# Fitting an antibody Fv to a helix and loops of a Piwi domain-containing protein

This site, on a Piwi domain-containing protein from Rhizophagus, poses a mixed chemical problem. A helix presents hydrophobic, charged and amide side chains close together, and the adjoining loops are largely polar. A binder has to cover the nonpolar surface while replacing the hydrogen bonds that buried polar groups would otherwise make with water.

Target sequence: MALLQVDPRQLLYSQCCVKPSFKDGKTVEDTITGLVNGTLSPENIPIMRVCILPDGTMHSLDNRRLYAFKEAINRGGTFKTVTVERSSNLNSLKWKMNNSSSENWSQVVVKFNCRPYRN

Starting Fv: VH: QVQLVQSGAEVKKPGASVKVSCKGSGYRFSVFEVHWVRQAPGQRLEWIGEIFPIALEIKYNQKFKGRVTLTVDISASTAYMELSSLRSEDTAVYYCARLAYIDDHLAFDIWGQGTLVTVSS VL: DVVMTQSPLSLPVTPGEPASISCRSSQSLVNSDGNTPLNWYLQKPGQSPQLLIYGASNRFSGVPDRFSGSGSGTDFTLKISRVEAEDVGVYYCMQNLQTPYTFGQGTKVEIK

In silico complex, binder last:
């Protein structure tokens, strides 16, 4: 289990769509706001898992967290890097990528109803 | 029109090698595993191996260890299977198939048309 | 390796009659996620295999509802409620719990 310091802006997604809330009911927007105004530290967010591919690219398995980090930096948050855990869980990566309607891993759409890709 | 199109039939002598291609179209090739399965005359389907293109993760059936090599060319959306040291019992139709999540289940939802490889002296 | 055993190996049927194919695995097919990694394929004469049933009991898109799958653990069944002429071919069960993925011997369904 390897921990890395990474710039979230250099990470790619593994899904094309994320929901606006975490499973515990907290909103992604509240997380972004807290990261921007400093009431939340990146270290208070559950650790984000990443898969590193042979070409050196890194894909997040925790796409709502990645979106929150990227958006917080974009809105003027002062942190530059976050701690991530390197994951070898290719089954999770496969499931997420299979269900994505897009190969553009640099962006996501935020929706209440993220539908699995059917083709 | 999601499909897998394979290269044409091959006739080979014992000891030679064969390389079968499998071109995927109409889908995101790099994020679905490509599997290889063969069927000798009158025999059941037999799994050869798999490759996950974006991660270059490969697994082989131990029966073929040392004789089979799986590769991909993502820019060409093409998978390859090379089988070396051919024997007459390698005469078979070779299929590629896409493994995909359907709901939360994995299955071969798309198959290539098959490539007959005949090994005869 | 997980051994998959089908019966019968040959199944002549009269059109409109039901058909039933058994598949048994040498070990239980229960994934850690609770799914049952057991699939059924049909290989029509001269064609590649095509997916019929995934996860033991789920019909693939476009498969007529006369096909149904059932079973758990080591014992699985594919049923065709009323066989039609287009249903002829060889039916295979397959496990994808672990590599190597393995197929049953096949059950040849033909019109008598």
């Amino acid at each position: 289990m390897a921990l890395l310091q990474v710039d979230p802006r250099q990470l790619l997604y593994s899904q094309c769509c994320v929901k606006p809330s975490f499973k515990d009911g907290k909103t992604v927007e509240d997380t972004i706001t807290g990261l921007v105004n400093g009431t939340l530290s990146p270290e208070n967010i559950p650790i984000m898992r990443v898969c590193i591919l042979p070409d050196g690219t890194m894909h997040s398995l925790d796409n709502r967290r990645l979106y929150a980090f990227k958006e917080a930096i974009n809105r003027g948050g002062t942190f530059k890097t976050v701690t991530v855990e390197r994951s070898s869980n290719l089954n999770s990566l496969k499931w997420k990528m299979n269900n994505s309607s897009s190969e553009n891993w640099s962006q996501v759409v935020v929706k209440f109803n993220c539908r699995p890709y059917r083709n | 029109q999601v499909q897998l199109v394979q290269s044409g039939a091959e006739v080979k002598k014992p000891g030679a090698s064969v390389k079968v291609s499998c071109k995927g179209s109409g889908y995101r090739f790099s994020v679905f595993e490509v599997h290889w399965v063969r069927q000798a005359p009158g025999q059941r389907l037999e799994w050869i191996g798999e490759i996950f293109p974006i991660a270059l993760e490969i697994k082989y059936n131990q029966k073929f260890k040392g004789r089979v090599t799986l590769t991909v060319d993502i820019s060409a959306s093409t998978a390859y299977m090379e089988l070396s040291s051919l024997r007459s019992e390698d005469t078979a139709v070779y299929y590629c198939a896409r493994l995909a999540y359907i709901d939360d289940h994995l299955a071969f939802d798309i198959w290539g048309q098959g490539t007959l490889v005949t090994v005869s002296s | 390796d997980v051994v998959m055993t089908q019966s019968p190996l040959s199944l002549p049927v009269t059109p409109g009659e039901p058909a039933s194919i058994s598949c048994r695995s040498s070990q239980s097919l229960v994934n850690s996620d609770g799914n049952t990694p057991l699939n059924w394929y049909l290989q029509k004469p001269g064609q590649s295999p095509q997916l019929l049933i995934y996860g033991a009991s789920n019909r693939f898109s476009g498969v007529p509802d006369r096909f149904s799958g059932s079973g758990s653990g080591t014992d699985f069944t594919l049923k065709i409620s009323r066989v039609e002429a287009e249903d002829v071919g060889v039916y295979y069960c397959m496990q994808n719990l672990q590599t190597p993925y393995t197929f049953g011997q096949g059950t040849k369904v033909e019109i008598k």

All structures and binding effects here are computed predictions, not measurements. Numbering is sequential along each chain and follows no antibody scheme. Binder residues are marked by chain, VH or VL, and unmarked residues belong to the target.

## 1. VH Arg28Thr + Ala100Lys

Owing to VH Arg28Thr + Ala100Lys, the modelled complex shifts its pose but stays about as strong as before. In CDR-H1, VH Arg28 hydrogen-bonds to the backbone of target Met97, Asn98 and Ser100 and lies against Glu103 and Tyr117. The shorter threonine keeps only the Glu103 contact. In CDR-H3, VH Lys100 grazes Asn98, as alanine does. The two effects may be small or may cancel, and the starting design remains the current lead.

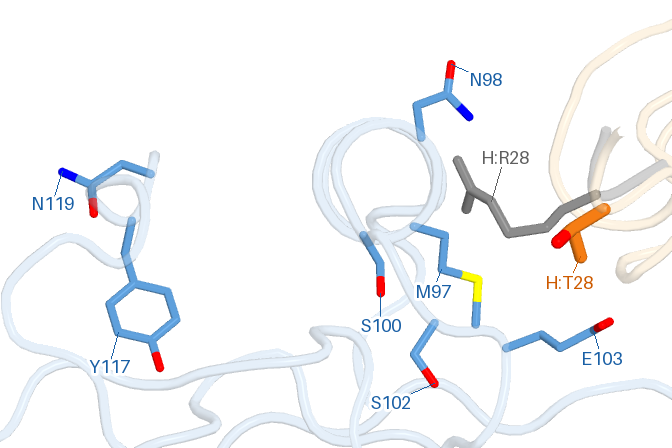
VH Arg28Thr, with the old side chain gray, the new one orange, and target residues including Met97, Asn98, Ser100, Glu103 and Tyr117 blue. Here and below, any dashes link polar atoms that lie close in one sampled model; the description keeps to bonds found in a majority of the models.

## 2. VH Ala100Lys + Asp103Gly

Where VH Ala100Lys + Asp103Gly is introduced, predicted affinity climbs. The lysine now reaches beyond Asn98 to brush Tyr117, Arg118 and Asn119, the tail of the target sequence. VH Gly103 makes a backbone hydrogen bond to Trp95, which aspartate only skims, and VH Arg98 gains one to the Asn119 backbone. Either mutation could contribute, and both enter the current lead.

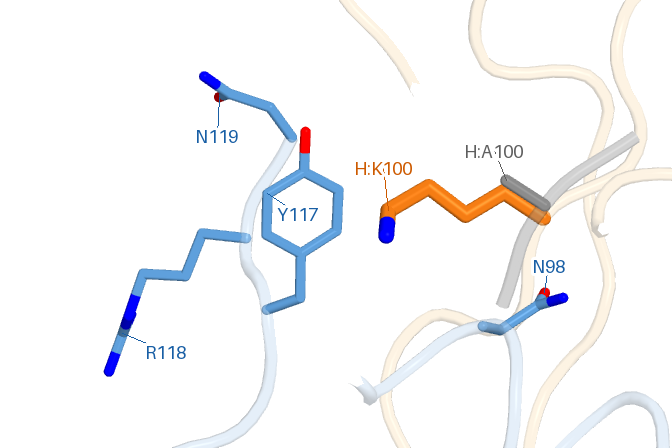
VH Ala100Lys beside target Asn98, Tyr117, Arg118 and Asn119.

## 3. VH Gly103Asn

Put simply, VH Gly103Asn is predicted to leave the binder sticking much as before. The glycine's backbone hydrogen bond to Trp95 disappears, and asparagine finds no lasting partner. That bond therefore seems to be worth little, which hints that the lysine matters more in the preceding pair. The current lead keeps glycine.

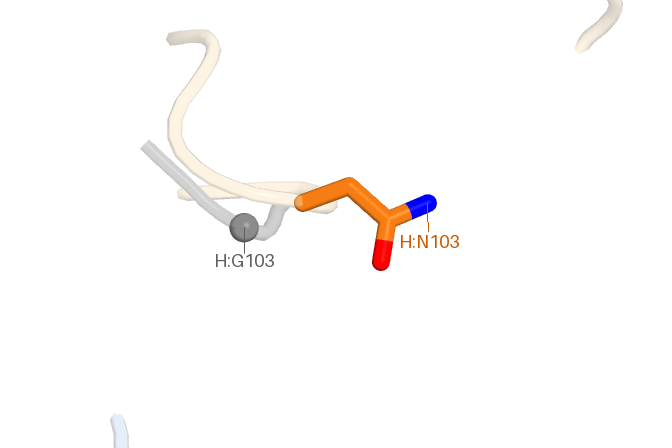
VH Gly103Asn, with no target residue near enough to draw.

## 4. VH Lys100His

Judged against the current lead, VH Lys100His confers diminished predicted binding. Histidine keeps a faint contact with Asn98 but misses the tail. Other contacts go too: VH Val2 with Asn119, VH Arg28 with Tyr117, and the VH Arg98 bond to the Asn119 backbone. A slender, flexible cation may help settle the tail against these neighbours in a way that a shorter, mostly neutral ring cannot. Lysine stays.

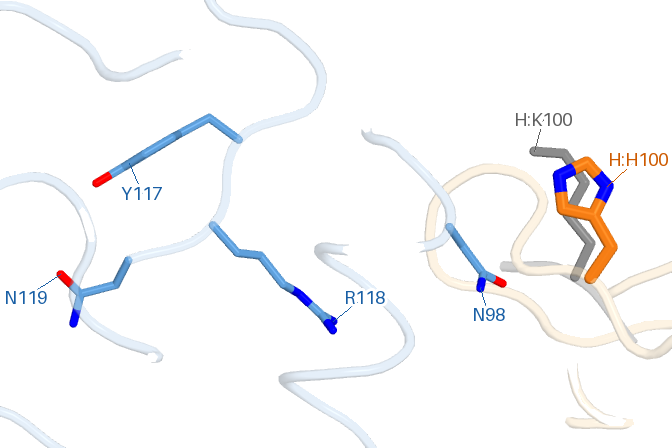
VH Lys100His with target Asn98, Tyr117, Arg118 and Asn119.

## 5. VH Tyr101Lys

Owing to VH Tyr101Lys, the modelled complex weakens. This CDR-H3 tyrosine rests across Lys94, Trp95 and Asn98 on the target helix, and its backbone hydrogen-bonds to Asn98. Lysine retains only the Trp95 contact, while VH Gly103 and VH Asp104 lose their bonds to that tryptophan.

VH Lys100 gains bonds to the tail backbone and VH Arg28 meets Ser102, but these do not make up the loss. A broad ring probably covers the helix better, and it avoids placing a positive charge near Lys94. The mutant is dropped.

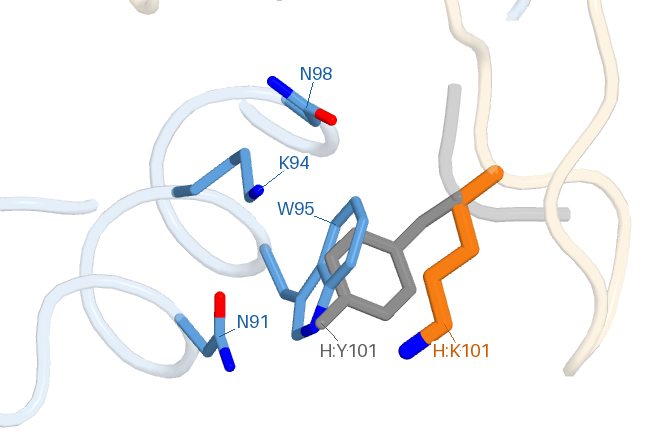
VH Tyr101Lys facing target Asn91, Lys94, Trp95 and Asn98.

## 6. VH Arg28Leu + Asp104Arg

Where VH Arg28Leu + Asp104Arg is introduced, computed affinity is essentially preserved. VH Leu28 gives up the arginine's backbone bonds and Tyr117 contact, resting on Ser102 and Glu103. In CDR-H3, VH Arg104 leans on Trp95 where aspartate makes a hydrogen bond, and VH Lys100 gains a bond to the Arg118 backbone. The new contacts may offset the lost ones, though the pair hides individual effects. The current lead is unchanged.

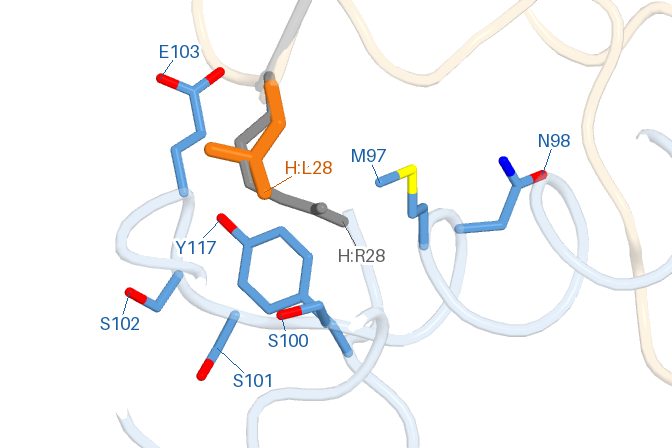
VH Arg28Leu among target residues including Ser100, Ser102, Glu103 and Tyr117.

## 7. VH Phe52Tyr + Lys100Ala

VH Phe52Tyr + Lys100Ala is predicted to make the binder stick less tightly. In CDR-H2, either ring at VH position 52 lies against Lys94. VH Ala100 cannot reach the tail, and the same supporting contacts from VH Val2, VH Arg28 and VH Arg98 vanish as with histidine. The repeated pattern points to the missing lysine, although a cost from the added hydroxyl cannot be excluded. Neither mutation is kept.

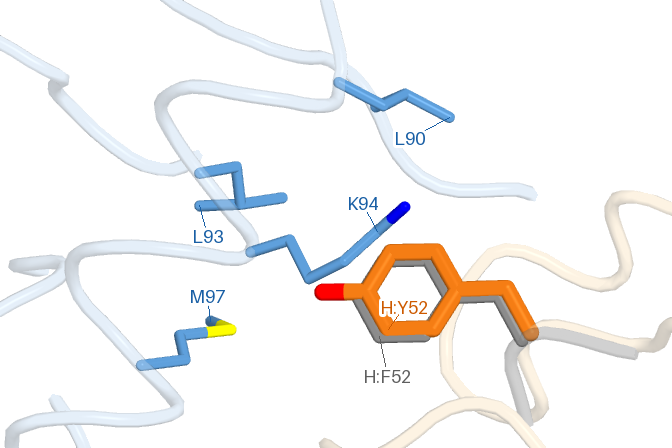
VH Phe52Tyr near target Leu90, Leu93, Lys94 and Met97.

## 8. VH Phe32Ile + Glu57Asp

Judged against the current lead, VH Phe32Ile + Glu57Asp confers improved predicted binding. In CDR-H1, VH Phe32 presses on Asn98, whereas isoleucine only brushes Asn98 and Asn119. In CDR-H2, VH Asp57 keeps both the charge and the Leu90 contact of glutamate. These contacts do not explain the gain, and neither mutation can be credited alone. Both are carried forward.

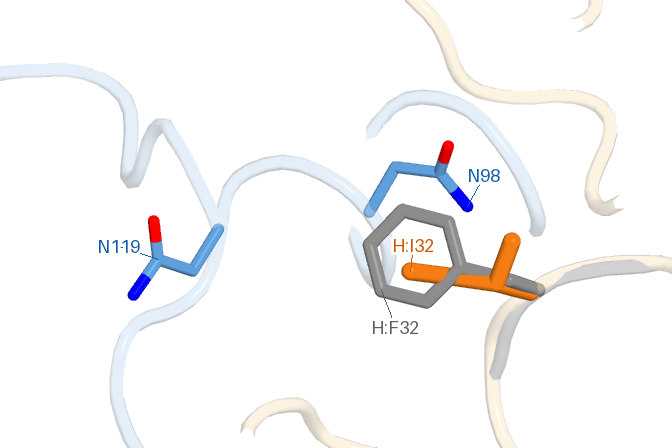
VH Phe32Ile beside target Asn98 and Asn119.

## 9. VH Gly103Ile

With VH Gly103Ile, the modelled complex holds about as well as before. The hydrogen bond to Trp95 survives, being made by the binder's backbone. VH Lys100 adds a bond to the Tyr117 backbone and closer contact with Asn119, without evident benefit. Together with the asparagine mutant, this suggests a tolerant position. Glycine is retained.

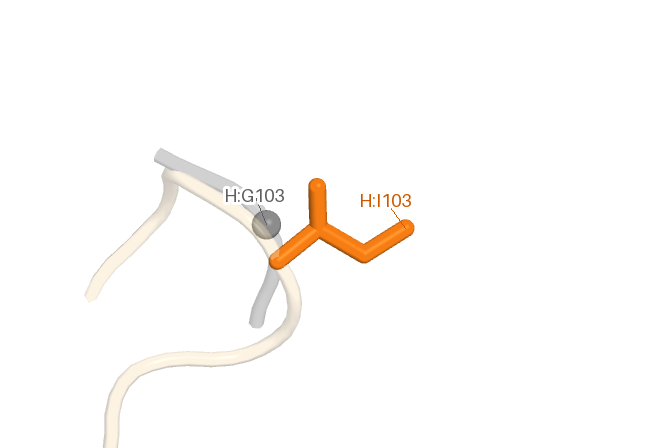
VH Gly103Ile, with no target residue within drawing distance.

## 10. VH Arg28Phe

Where VH Arg28Phe is made, predicted affinity climbs. In the current lead, the arginine holds only a bond to the Ser100 backbone and a contact with Glu103. Phenylalanine spreads over Ser101, Ser102, Glu103 and Tyr117. Nearby, the VH Gly26 backbone bonds to Asn119, VH Tyr27 settles against that residue, and VH Ser30 bonds to Glu103.

Even a polar loop offers carbon atoms and flat peptide groups for packing. The ring plausibly uses these to seat CDR-H1, leaving the hydrogen bonding to its neighbours. This mutant becomes the current lead.

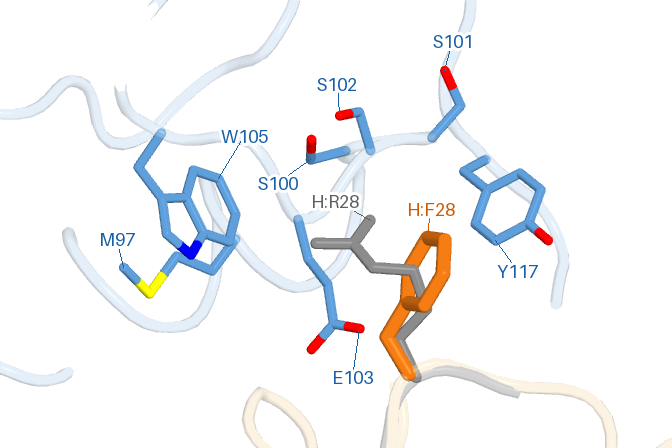
VH Arg28Phe among target residues including Ser100, Ser101, Ser102, Glu103 and Tyr117.

## 11. VH Ile32Thr + Asp57Lys

Put simply, VH Ile32Thr + Asp57Lys is expected to make the binder stick far less tightly. VH Thr32 grazes Asn98 but no longer Asn119, and VH Lys57 loses touch with Leu90. The pose shifts, and VH Val2, VH Gly26 and VH Tyr27 all release Asn119. New contacts from VH Ile54 to Pro54 and Leu90, and from VH Gly103 to Asn99, do not compensate. Reversing a charge near a helix bearing Lys94 may be unfavorable, but the threonine could also be responsible. Both are discarded.

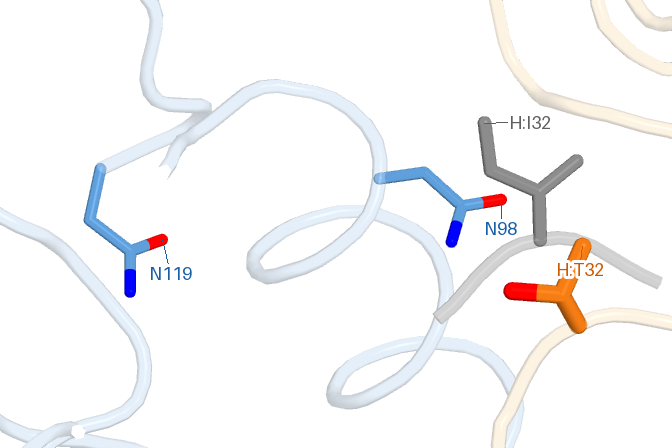
VH Ile32Thr with target Asn98 and Asn119.

## 12. VH Phe28Asn + Lys100Arg

Judged against the current lead, VH Phe28Asn + Lys100Arg confers diminished computed binding. VH Asn28 trades the ring's broad packing for a bond to the Ser102 backbone. VH Lys100 by now lies against Asn98 and bonds to the backbone of Asn98 and Tyr117, whereas arginine merely skims Asn98 and Asn99. VH Val2, VH Gly26 and VH Tyr27 again lose Asn119. Positive charge alone does not reproduce the lysine's contacts in this mutant, though the arginine's share of the loss is unknown. The current lead stands.

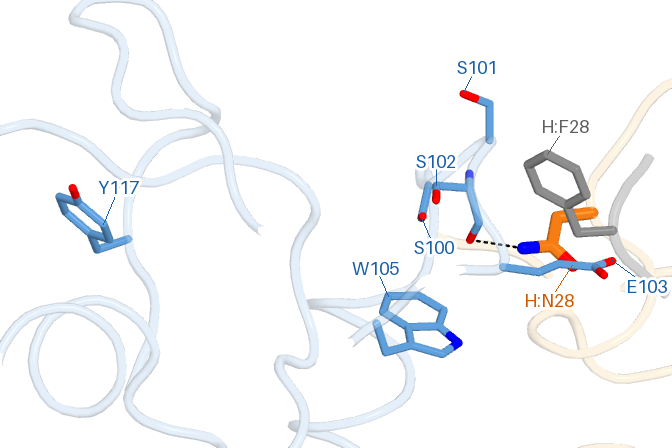
VH Phe28Asn near target residues including Ser101, Ser102, Glu103 and Tyr117.

## 13. VH Phe28Asn + Glu50Asn

Owing to VH Phe28Asn + Glu50Asn, the predicted complex weakens. VH Asn28 again bonds only to the Ser102 backbone, and in CDR-H2, VH Asn50 loses the glutamate's glancing contact with Lys94. The same Asn119 contacts disappear, although VH Ile32 closes on Asn98 and VH Lys100 bonds to Asn99. Removal of the ring, common to this mutant and the previous one, is the simplest explanation for both. Neither mutation is adopted.

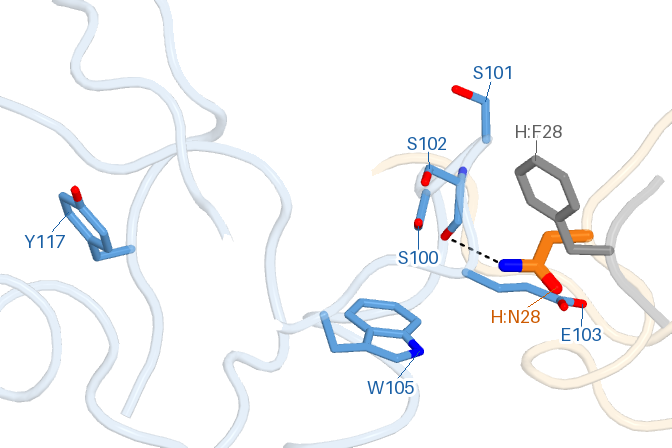
VH Phe28Asn with target Ser100, Ser101, Ser102, Glu103, Trp105 and Tyr117.

## 14. VH Arg98Gln

Where VH Arg98Gln is made, predicted affinity falls sharply. This CDR-H3 arginine hydrogen-bonds to the Asn119 backbone, while the shorter, neutral glutamine makes no stable contact. VH Val2 and VH Gly26 also lose Asn119, and VH Phe28 loses Tyr117. The arginine's reach and charge appear to pin the tail where other residues can meet it. Arginine stays.

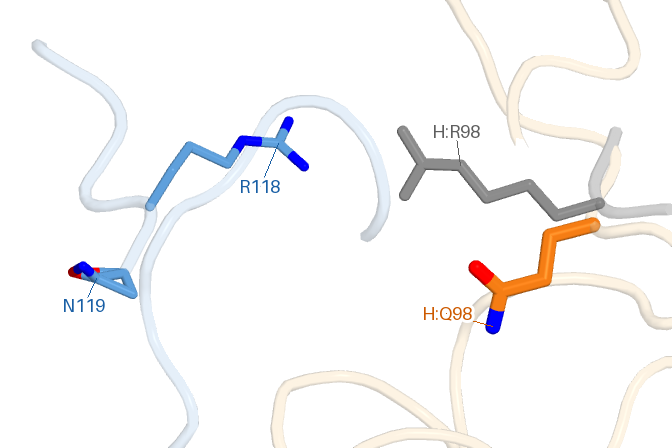
VH Arg98Gln beside target Arg118 and Asn119.

## The resulting design

Mutant 10 is the best overall and is predicted to bind far better than the start, with a confidently modelled interface. It carries VH Arg28Phe + Phe32Ile + Glu57Asp + Ala100Lys + Asp103Gly, and VL is unchanged.

Final Fv: VH: QVQLVQSGAEVKKPGASVKVSCKGSGYFFSVIEVHWVRQAPGQRLEWIGEIFPIALDIKYNQKFKGRVTLTVDISASTAYMELSSLRSEDTAVYYCARLKYIGDHLAFDIWGQGTLVTVSS VL: DVVMTQSPLSLPVTPGEPASISCRSSQSLVNSDGNTPLNWYLQKPGQSPQLLIYGASNRFSGVPDRFSGSGSGTDFTLKISRVEAEDVGVYYCMQNLQTPYTFGQGTKVEIK

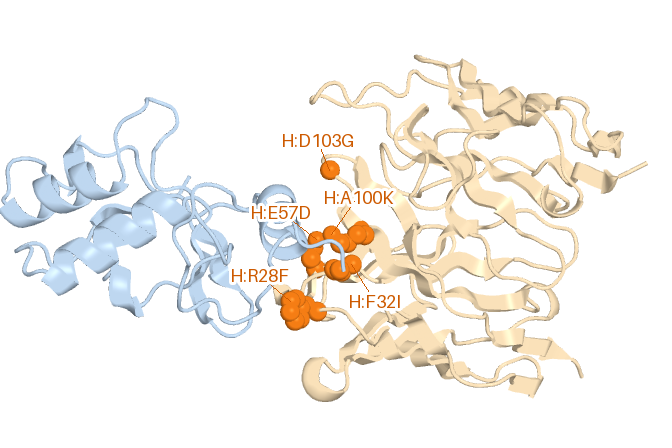
The whole final complex, with the target pale blue, the binder pale orange and side chains that differ from the start as orange spheres.

## What this target wants

VH carries the modelled interface. At the target's tail, the predictions favor long, cationic hydrogen-bond donors that reach its backbone, specifically VH Arg98 and VH Lys100. They also favor aromatic rings, with VH Phe28 against the serine-rich loop and Tyr117, and VH Tyr101 across the helix.

VH Ile32 and VH Asp57 are favored as a pair, while VH position 103 accepts glycine, asparagine or isoleucine. The VH Glu33 salt bridge to Lys94 and the hydrophobic contacts of VH Val31 and VH Ile54 with Met97 appear in both starting and final models, but remain untested.

The predictions argue against shortening and neutralizing VH Arg98 or VH Lys100, replacing VH Tyr101 with lysine, combining VH Thr32 with VH Lys57, and probably putting asparagine in place of VH Phe28. Most mutants with weaker predicted binding lose contacts with Asn119, so the favored design holds that tail while keeping the helix covered.